# Substitutions in a minibinder against a bacterial phosphotyrosine protein phosphatase I domain

The target is a bacterial protein containing a phosphotyrosine protein phosphatase I domain, and the chain shown may be only part of it.

Target sequence: MTRPLRVVFVCAQNKLRSPTAEAVFRTMDGWEVTSAGTNRDAITPVSRDLLEWADVAVCMEKRHRDVLRQQFRGALPDERLVTLGIPDDYEFMDAALVALLERLVPWRLDGVTPRMDA

Starting binder sequence: MSEEDREALERLIREMREAIEIRNVRRLLFRAIDYADELVHVASGVDGRLKEEAAGYLSDLHEAPDPGFSQEEKRRRAIAATRGAIEVARRLLA

Computed backbone of the complex, before any changes:
């Protein structure tokens, strides 16, 4: 059995969408989850160290993934930067957001495995 | 609309047409989600009514992976929504 899959959920401010995802998947067997934001003033800003820790970054929107790719080149391979296309239309723990995350995230990450630690 | 927006829409049409041909339903769906999300963003600066139509197709893509649907049904729904998004992109260019 390999180590837990390290998942970081990413949105802009780390206030609503990515903390919801972290809360929903906190107890997922075999995953270790956290969340961060792309904006410098986010609650937990993304860092190179965080992306190097992660096996996969799950971005709410493509623009968030594009920021990670541009600003943290080489920290996490491009194929491990994935998106869900979830717009900024939800409050923290909104039931519709929770349902959407439960539908998309496990399927998005099916077959994704821990990478070899550098 | 800007030349950058026009080029983005032309690229999105090509990419969405390619995505429909992807055999793996999960890859098809998540490529289509990426493109529909970008389409919504581009449309929001060009035509608000077409932006709402694009957002509707993105919502359809979010529903397509419902665990109650077979893989074949997931695929049919993903293709239908992607074709709708292509048409929105074409109307934005018109």
């Amino acid at each position: 059995m390999t180590r837990p899959l390290r998942v970081v959920f990413v949105c802009a401010q780390n206030k609503l969408r990515s903390p919801t995802a972290e809360a929903v998947f906190r107890t997922m067997d075999g995953w270790e989850v956290t969340s961060a934001g792309t904006n410098r003033d986010a609650i937990t800003p993304v860092s190179r160290d965080l992306l190097e820790w992660a096996d996969v970054a799950v971005c709410m929107e493509k623009r968030h993934r594009d920021v990670l790719r541009q600003q943290f080149r080489g920290a996490l391979p491009d194929e491990r930067l994935v998106t869900l296309g979830i717009p900024d239309d939800y409050e923290f723990m909104d039931a519709a957001l929770v349902a959407l995350l439960e539908r998309l995230v496990p399927w998005r990450l099916d077959g994704v495995t821990p990478r070899m630690d550098a | 609309m800007s030349e950058e927006d026009r080029e983005a829409l032309e690229r999105l049409i090509r990419e969405m047409r390619e995505a429909i041909e992807i055999r793996n339903v999960r890859r098809l769906l998540f490529r289509a989600i990426d493109y529909a999300d970008e389409l919504v963003h581009v449309a929001s600066g060009v035509d608000g009514r077409l932006k709402e139509e694009a957002a509707g197709y993105l919502s359809d893509l979010h529903e397509a992976p419902d665990p109650g649907f077979s893989q074949e049904e997931k695929r049919r729904r993903a293709i239908a929504a992607t074709r709708g998004a292509i048409e929105v992109a074409r109307r934005l260019l018109a």

The site on the target spans helical residues K62, R63, L100, R103, L104, W107 and R108, strand residue T83, and loop residues E61, L84 to P87, D89 and D110. The 94-residue binder faces it mainly with its second and third helices.

All structures and binding effects here are model predictions, so experiments might show something different. Each variant makes one substitution in the parent, the best binder so far, and is compared with it.

(1) What does P65W do in the binder's third helix? Prediction: it is harmful. The proline rests against target R103 and W107, whereas tryptophan keeps only W107. Binder H62 and P67 gain contacts, but V25, R26 and L29 all lose their packing with target W107, suggesting that the large ring disturbs the fit of the second helix.

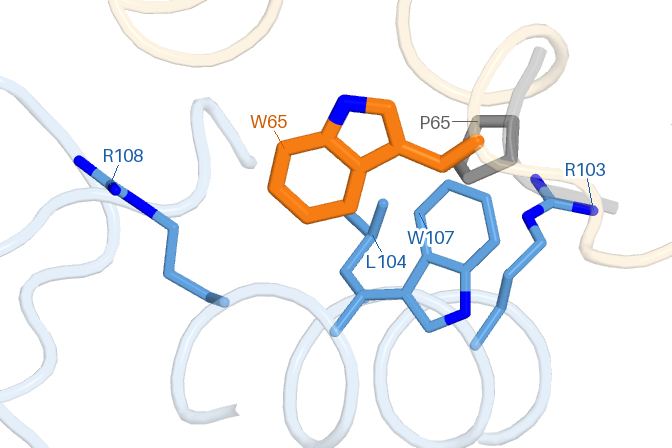
P65W near target R103, L104, W107 and R108, with the old side chain gray, the new one orange and target residues blue. Here and below, any dashes link polar atoms that lie close in one sampled model; only those that persist from model to model count as bonds in the text.

(2) How does R26Y fare in the second helix? Prediction: it is very harmful. The arginine lies against target W107 and D110 and hydrogen-bonds to their backbone. With tyrosine, no reliable bound arrangement emerges. A rigid ring may be unable to reach backbone groups as a flexible, positive side chain does.

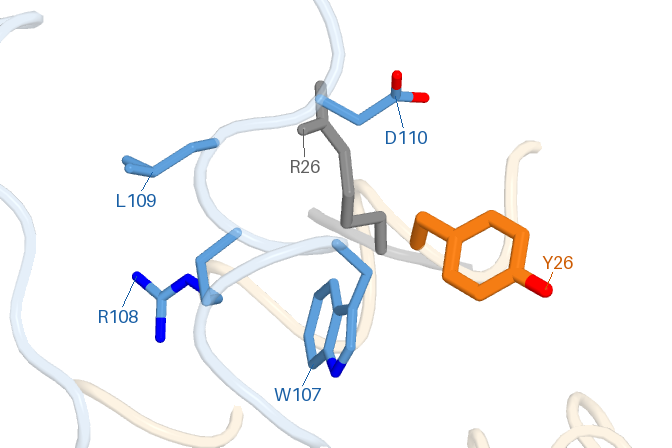
R26Y beside target W107, R108, L109 and D110.

(3) What follows from H62S in the third helix? Prediction: a strongly harmful effect. The histidine hydrogen-bonds to the backbone of target G85 and touches L100, while its own backbone bonds to target R103. The serine variant cannot be placed with confidence, perhaps because its side chain is too short to span G85 and L100.

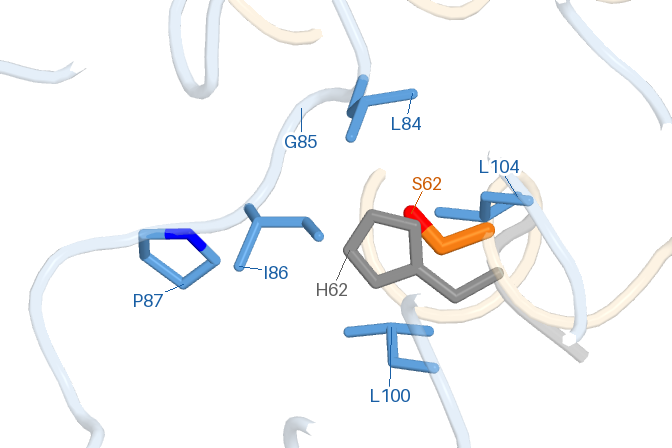
H62S with target L84 to P87, L100 and L104.

(4) And H62Y, at the same position? Prediction: this is also very harmful. Tyrosine retains a ring and a hydrogen-bonding group, yet the binding pose becomes uncertain. Its hydroxyl sits farther out than histidine's nitrogens, probably a poor geometry for the backbone of target G85.

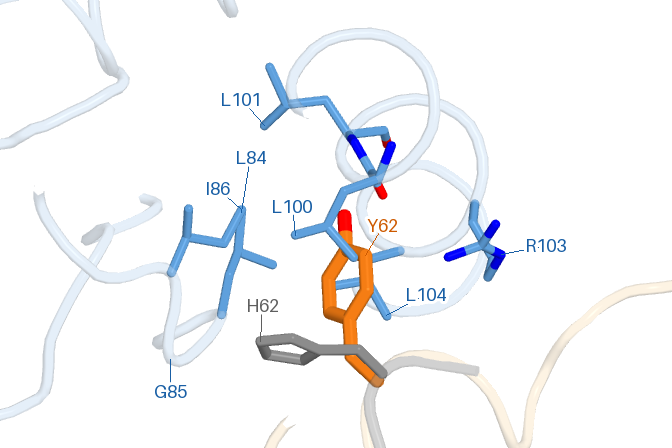
H62Y laid onto the parent's pose, near target G85, L100, R103 and L104.

(5) What is the effect of E38F in the second helix? Prediction: the substitution is harmful. Glutamate packs against target K62 and forms a salt bridge with it, while phenylalanine finds no lasting partner. The lost charge pair is the likely cost.

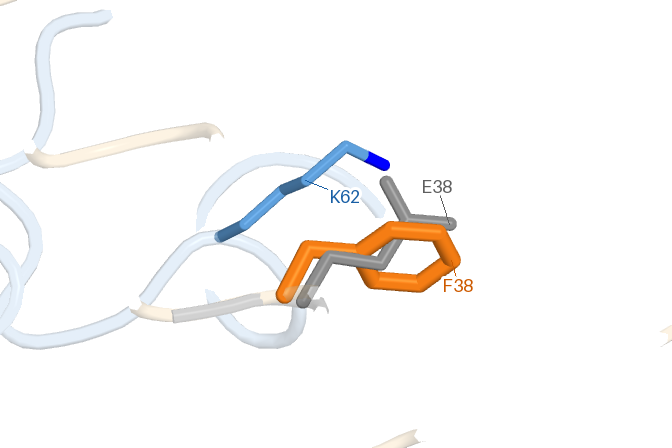
E38F beside target K62.

(6) Does I33G, also in the second helix, change anything? Prediction: it is severely harmful. The isoleucine only grazes target L84 and G85, so direct contacts do not explain why the variant lacks a dependable pose. Glycine may destabilize the helix or leave a gap among its neighbours.

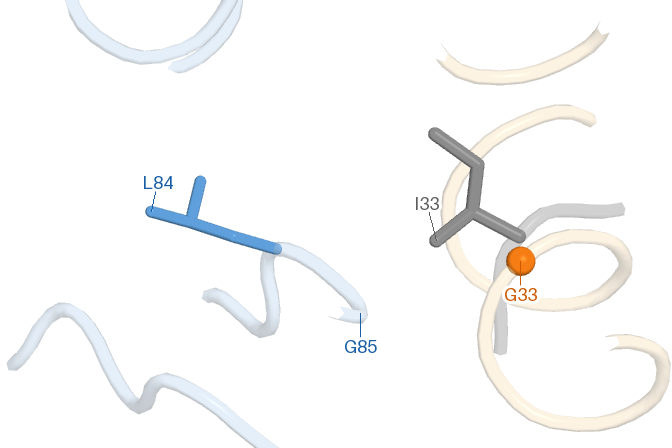
I33G near target L84 and G85.

(7) What happens when D34R reverses a charge on that helix? Prediction: the reversal is very harmful. Aspartate makes a salt bridge with target R65 and a hydrogen bond to T83. Arginine gives no convincing complex, plausibly because it brings bulk and positive charge close to target K62 and R65.

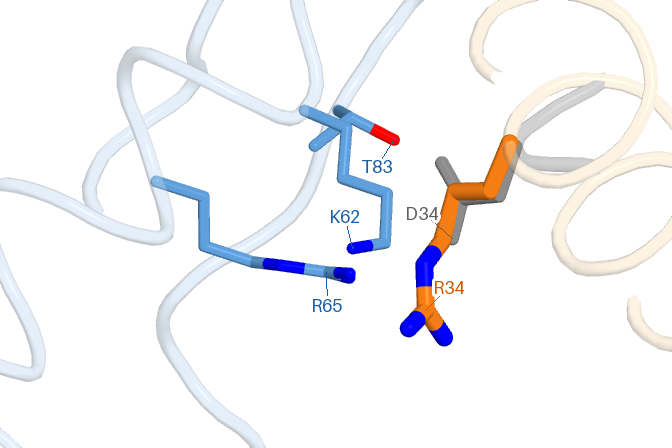
D34R laid onto the parent's pose, with target K62, R65 and T83.

(8) How about F30D, one turn earlier? Prediction: it is highly harmful. Phenylalanine lies across target L104, W107 and R108, and with aspartate the binder has no well-defined placement. Burying a small charged group on this largely nonpolar surface is probably costly.

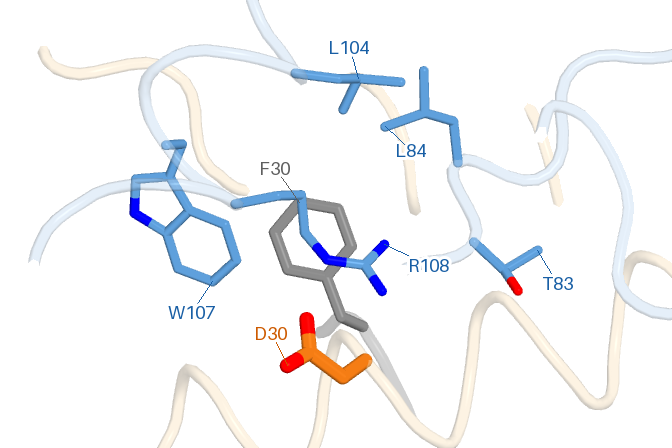
F30D among target T83, L84, L104, W107 and R108.

(9) What does R26K do in the second helix? Prediction: it is helpful. Lysine keeps the hydrogen bonds to the backbone of target W107 and D110 and still packs against W107, though no longer against D110. Target L104 gains contact with binder H62 and loses it with F30, while binder V25 leaves target W107. These exchanges do not clearly explain the gain. The variant becomes the parent.

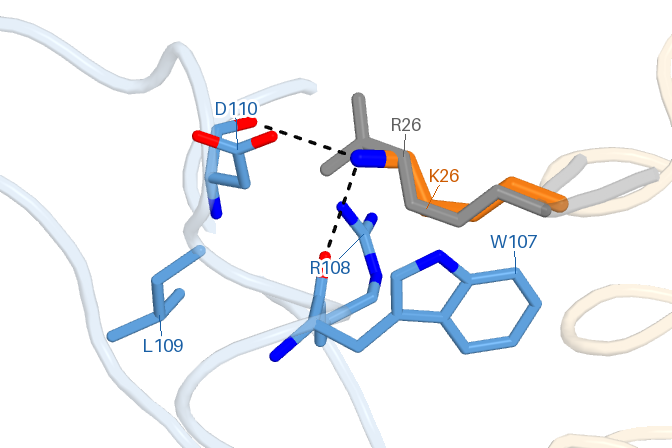
R26K beside target W107, R108, L109 and D110.

(10) How does L58Y fare in the third helix? Prediction: the effect is very harmful. Leucine makes only glancing contact with target G85, and the tyrosine variant has no trustworthy pose. The contacts leave the cause open, although there may be too little room for the ring.

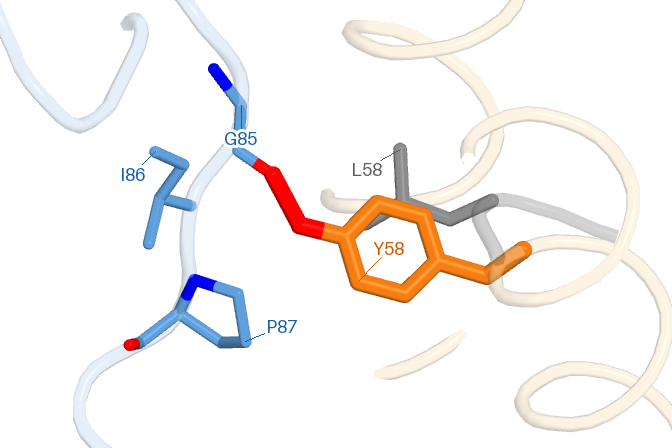
L58Y near target G85, I86 and P87.

(11) What comes of P65V in the same helix? Prediction: this substitution is helpful. In this parent, proline touches only target W107, whereas valine reaches R103, L104 and W107. Binder K26 also meets target R108 and binder F30 regains L104, although some polar contacts go, including the bridge from binder D34 to target R65. A compact nonpolar side chain seems to fill this spot well. The new parent carries R26K and P65V.

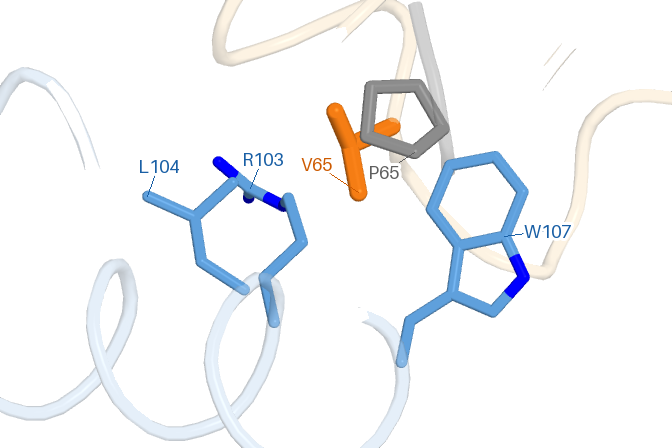
P65V with target R103, L104 and W107.

(12) What if V65Q then replaces that valine? Prediction: it is strongly harmful. Glutamine keeps target L104 and W107 but loses R103, and binder K26, F30 and I33 each give up some packing. The bridge from binder D34 to target R65 returns without rescuing the variant. A longer, polar side chain apparently suits this patch poorly.

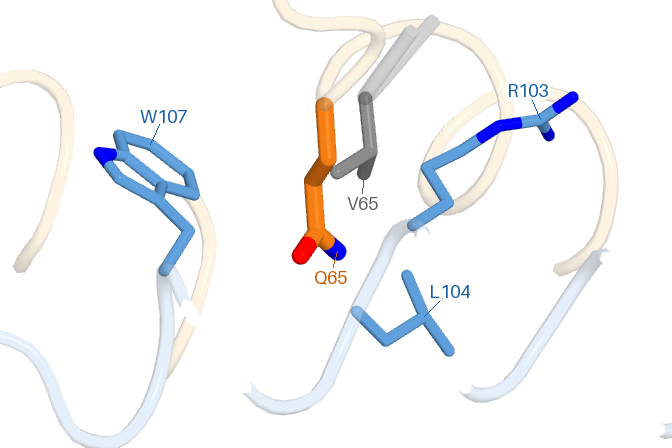
V65Q with target R103, L104 and W107.

(13) How does H62S behave in the current parent? Prediction: again, it is very harmful. Serine touches target L104 and bonds through its backbone to R103, but histidine's contacts with target G85 and L100 are gone. New salt bridges form elsewhere, yet seem unable to replace those interactions.

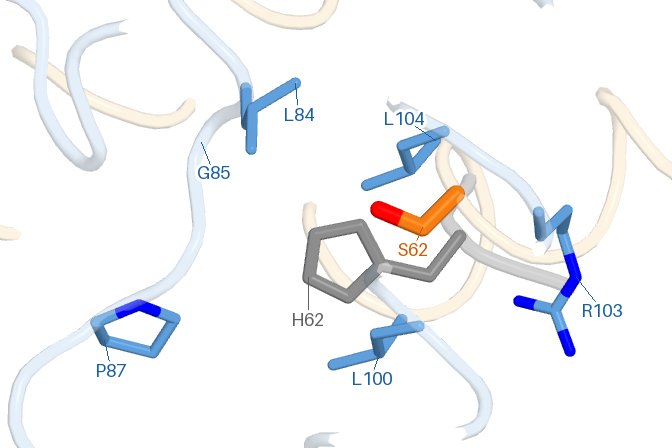
H62S near target G85, L100, R103 and L104.

(14) What is the effect of V25F in the second helix? Prediction: it is harmful. Valine has no persistent target contact in this parent, and phenylalanine reaches target W107. Other contacts form around target K62 and R65, but binder I33 and L58 come away from target G85 and P87. The added ring may shift the binder off that loop.

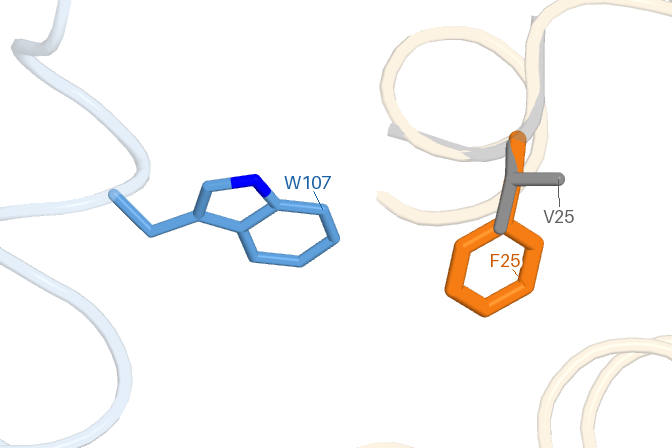
V25F beside target W107.

(15) What does H62M do in the third helix? Prediction: methionine is very harmful here. No reliable complex is obtained. Methionine could in principle pack against target L100, but its side chain cannot donate a hydrogen bond to G85. Together with serine and tyrosine, it suggests that both histidine's shape and its polarity matter.

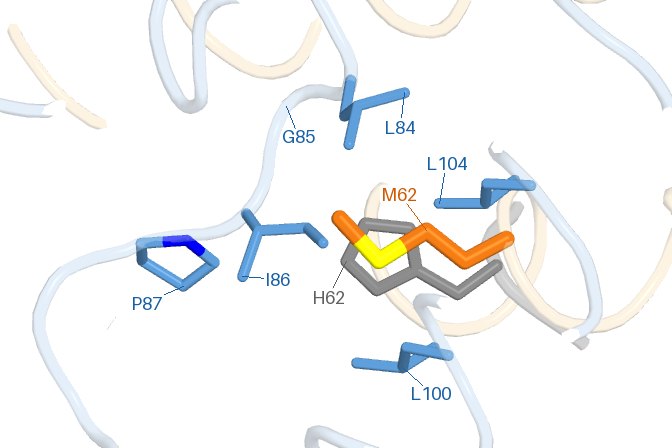
H62M with target L84 to P87, L100 and L104.

(16) How does H41Q fare late in the second helix? Prediction: the change is harmful. Histidine both touches target R63 and hydrogen-bonds to it, while glutamine only touches it. Binder I33 and L58 also lose their packing with target G85 and P87, so the missing bond may be just part of the cause.

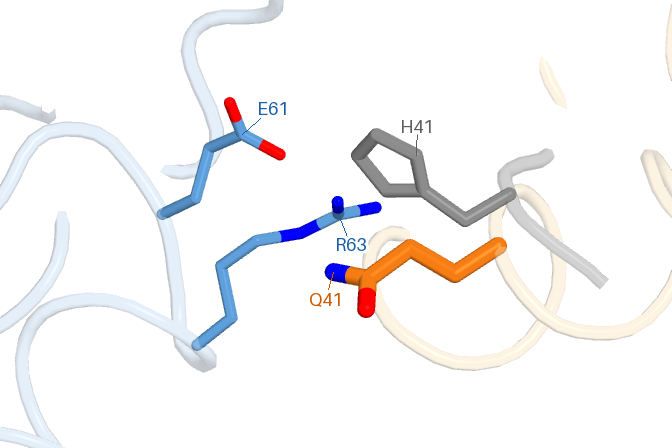
H41Q near target E61 and R63.

(17) What follows from F30I in the second helix? Prediction: isoleucine is helpful. It keeps phenylalanine's contacts with target W107 and R108 and gives up L104. Binder I33 now reaches target W107, binder D34 meets target K62, and binder K51 forms a salt bridge with target D89. The smaller nonpolar side chain may let the helices settle more favorably, despite lost hydrogen bonds to target D110 and R63. F30I joins R26K and P65V in the parent.

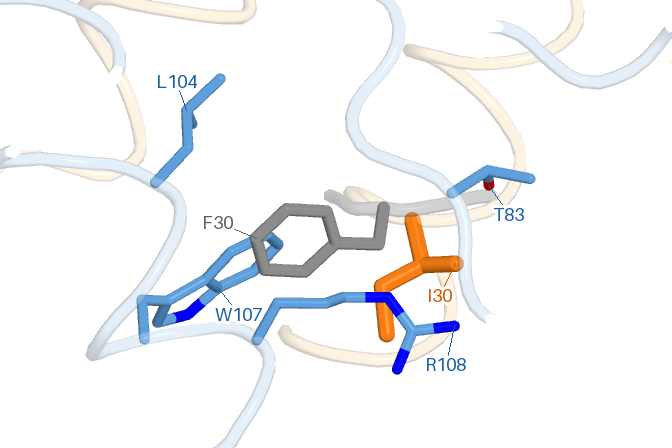
F30I among target T83, L104, W107 and R108.

(18) What happens with D37H, farther along that helix? Prediction: it is harmful. Aspartate lies against target E61 and G85, despite sharing E61's negative charge. Histidine removes that like-charge pairing and adds contact with target P87, but the salt bridges from binder E38 to target K62 and binder K51 to target D89 disappear. Those losses may outweigh the local gain.

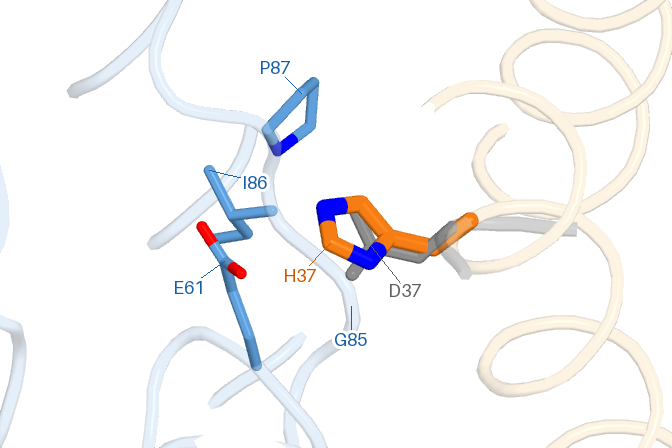
D37H near target E61, G85, I86 and P87.

(19) How does I33W fare in the same helix? Prediction: it is very harmful. Isoleucine touches target G85 and W107, while tryptophan trades G85 for L84 and L104. Some polar contacts form elsewhere, but binder D34 leaves target K62 and binder K51 loses target D89. Since glycine also fares poorly, this position appears to need a side chain of intermediate size.

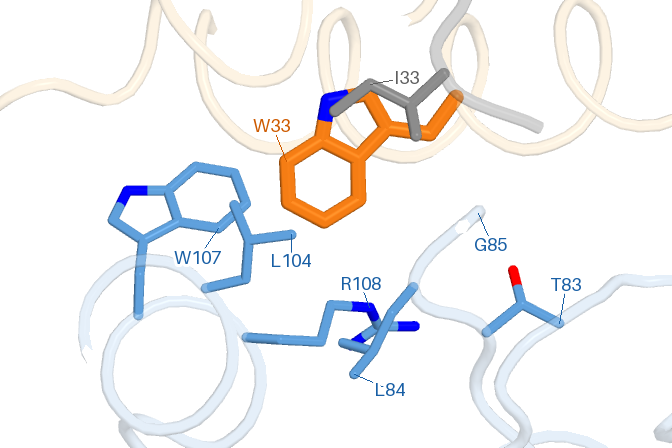
I33W among target L84, G85, L104, W107 and R108.

The best design overall carries R26K, F30I and P65V, and is predicted to be far better than the start.

Final binder sequence: MSEEDREALERLIREMREAIEIRNVKRLLIRAIDYADELVHVASGVDGRLKEEAAGYLSDLHEAVDPGFSQEEKRRRAIAATRGAIEVARRLLA

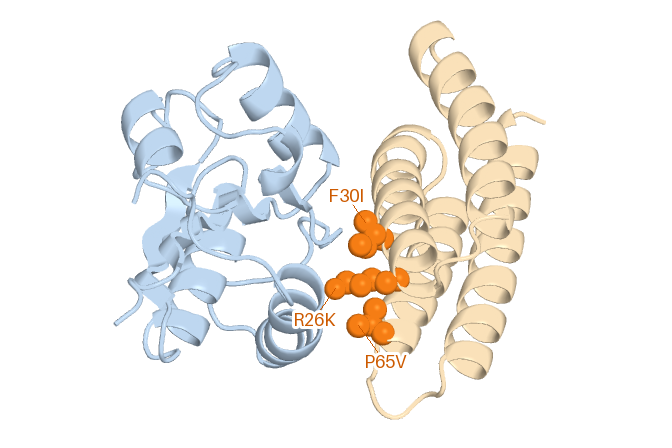
The final complex, with the target pale blue, the binder pale orange and the side chains from R26K, F30I and P65V as orange spheres.

The predictions favor a binder that surrounds target W107 with moderately sized nonpolar side chains: L29, I30, I33 and V65, joined by K26, which hydrogen-bonds to the target backbone. Along the target loop, they favor binder H62 bonding to target G85 and binder L58 resting on target P87. The preferred polar contacts pair binder D34 with target T83, E38 with target K62, H41 with target R63, and K51 with target D89. Aspartate is preferred to histidine at binder position 37, despite its acidic neighbour.

On the binder, the predictions argue against large aromatic residues at 25, 26, 33, 38, 58 and 65, aspartate at 30, glycine at 33, arginine at 34, glutamine at 41 or 65, and every tested replacement of H62. An added contact is best judged by what happens across the rest of the interface.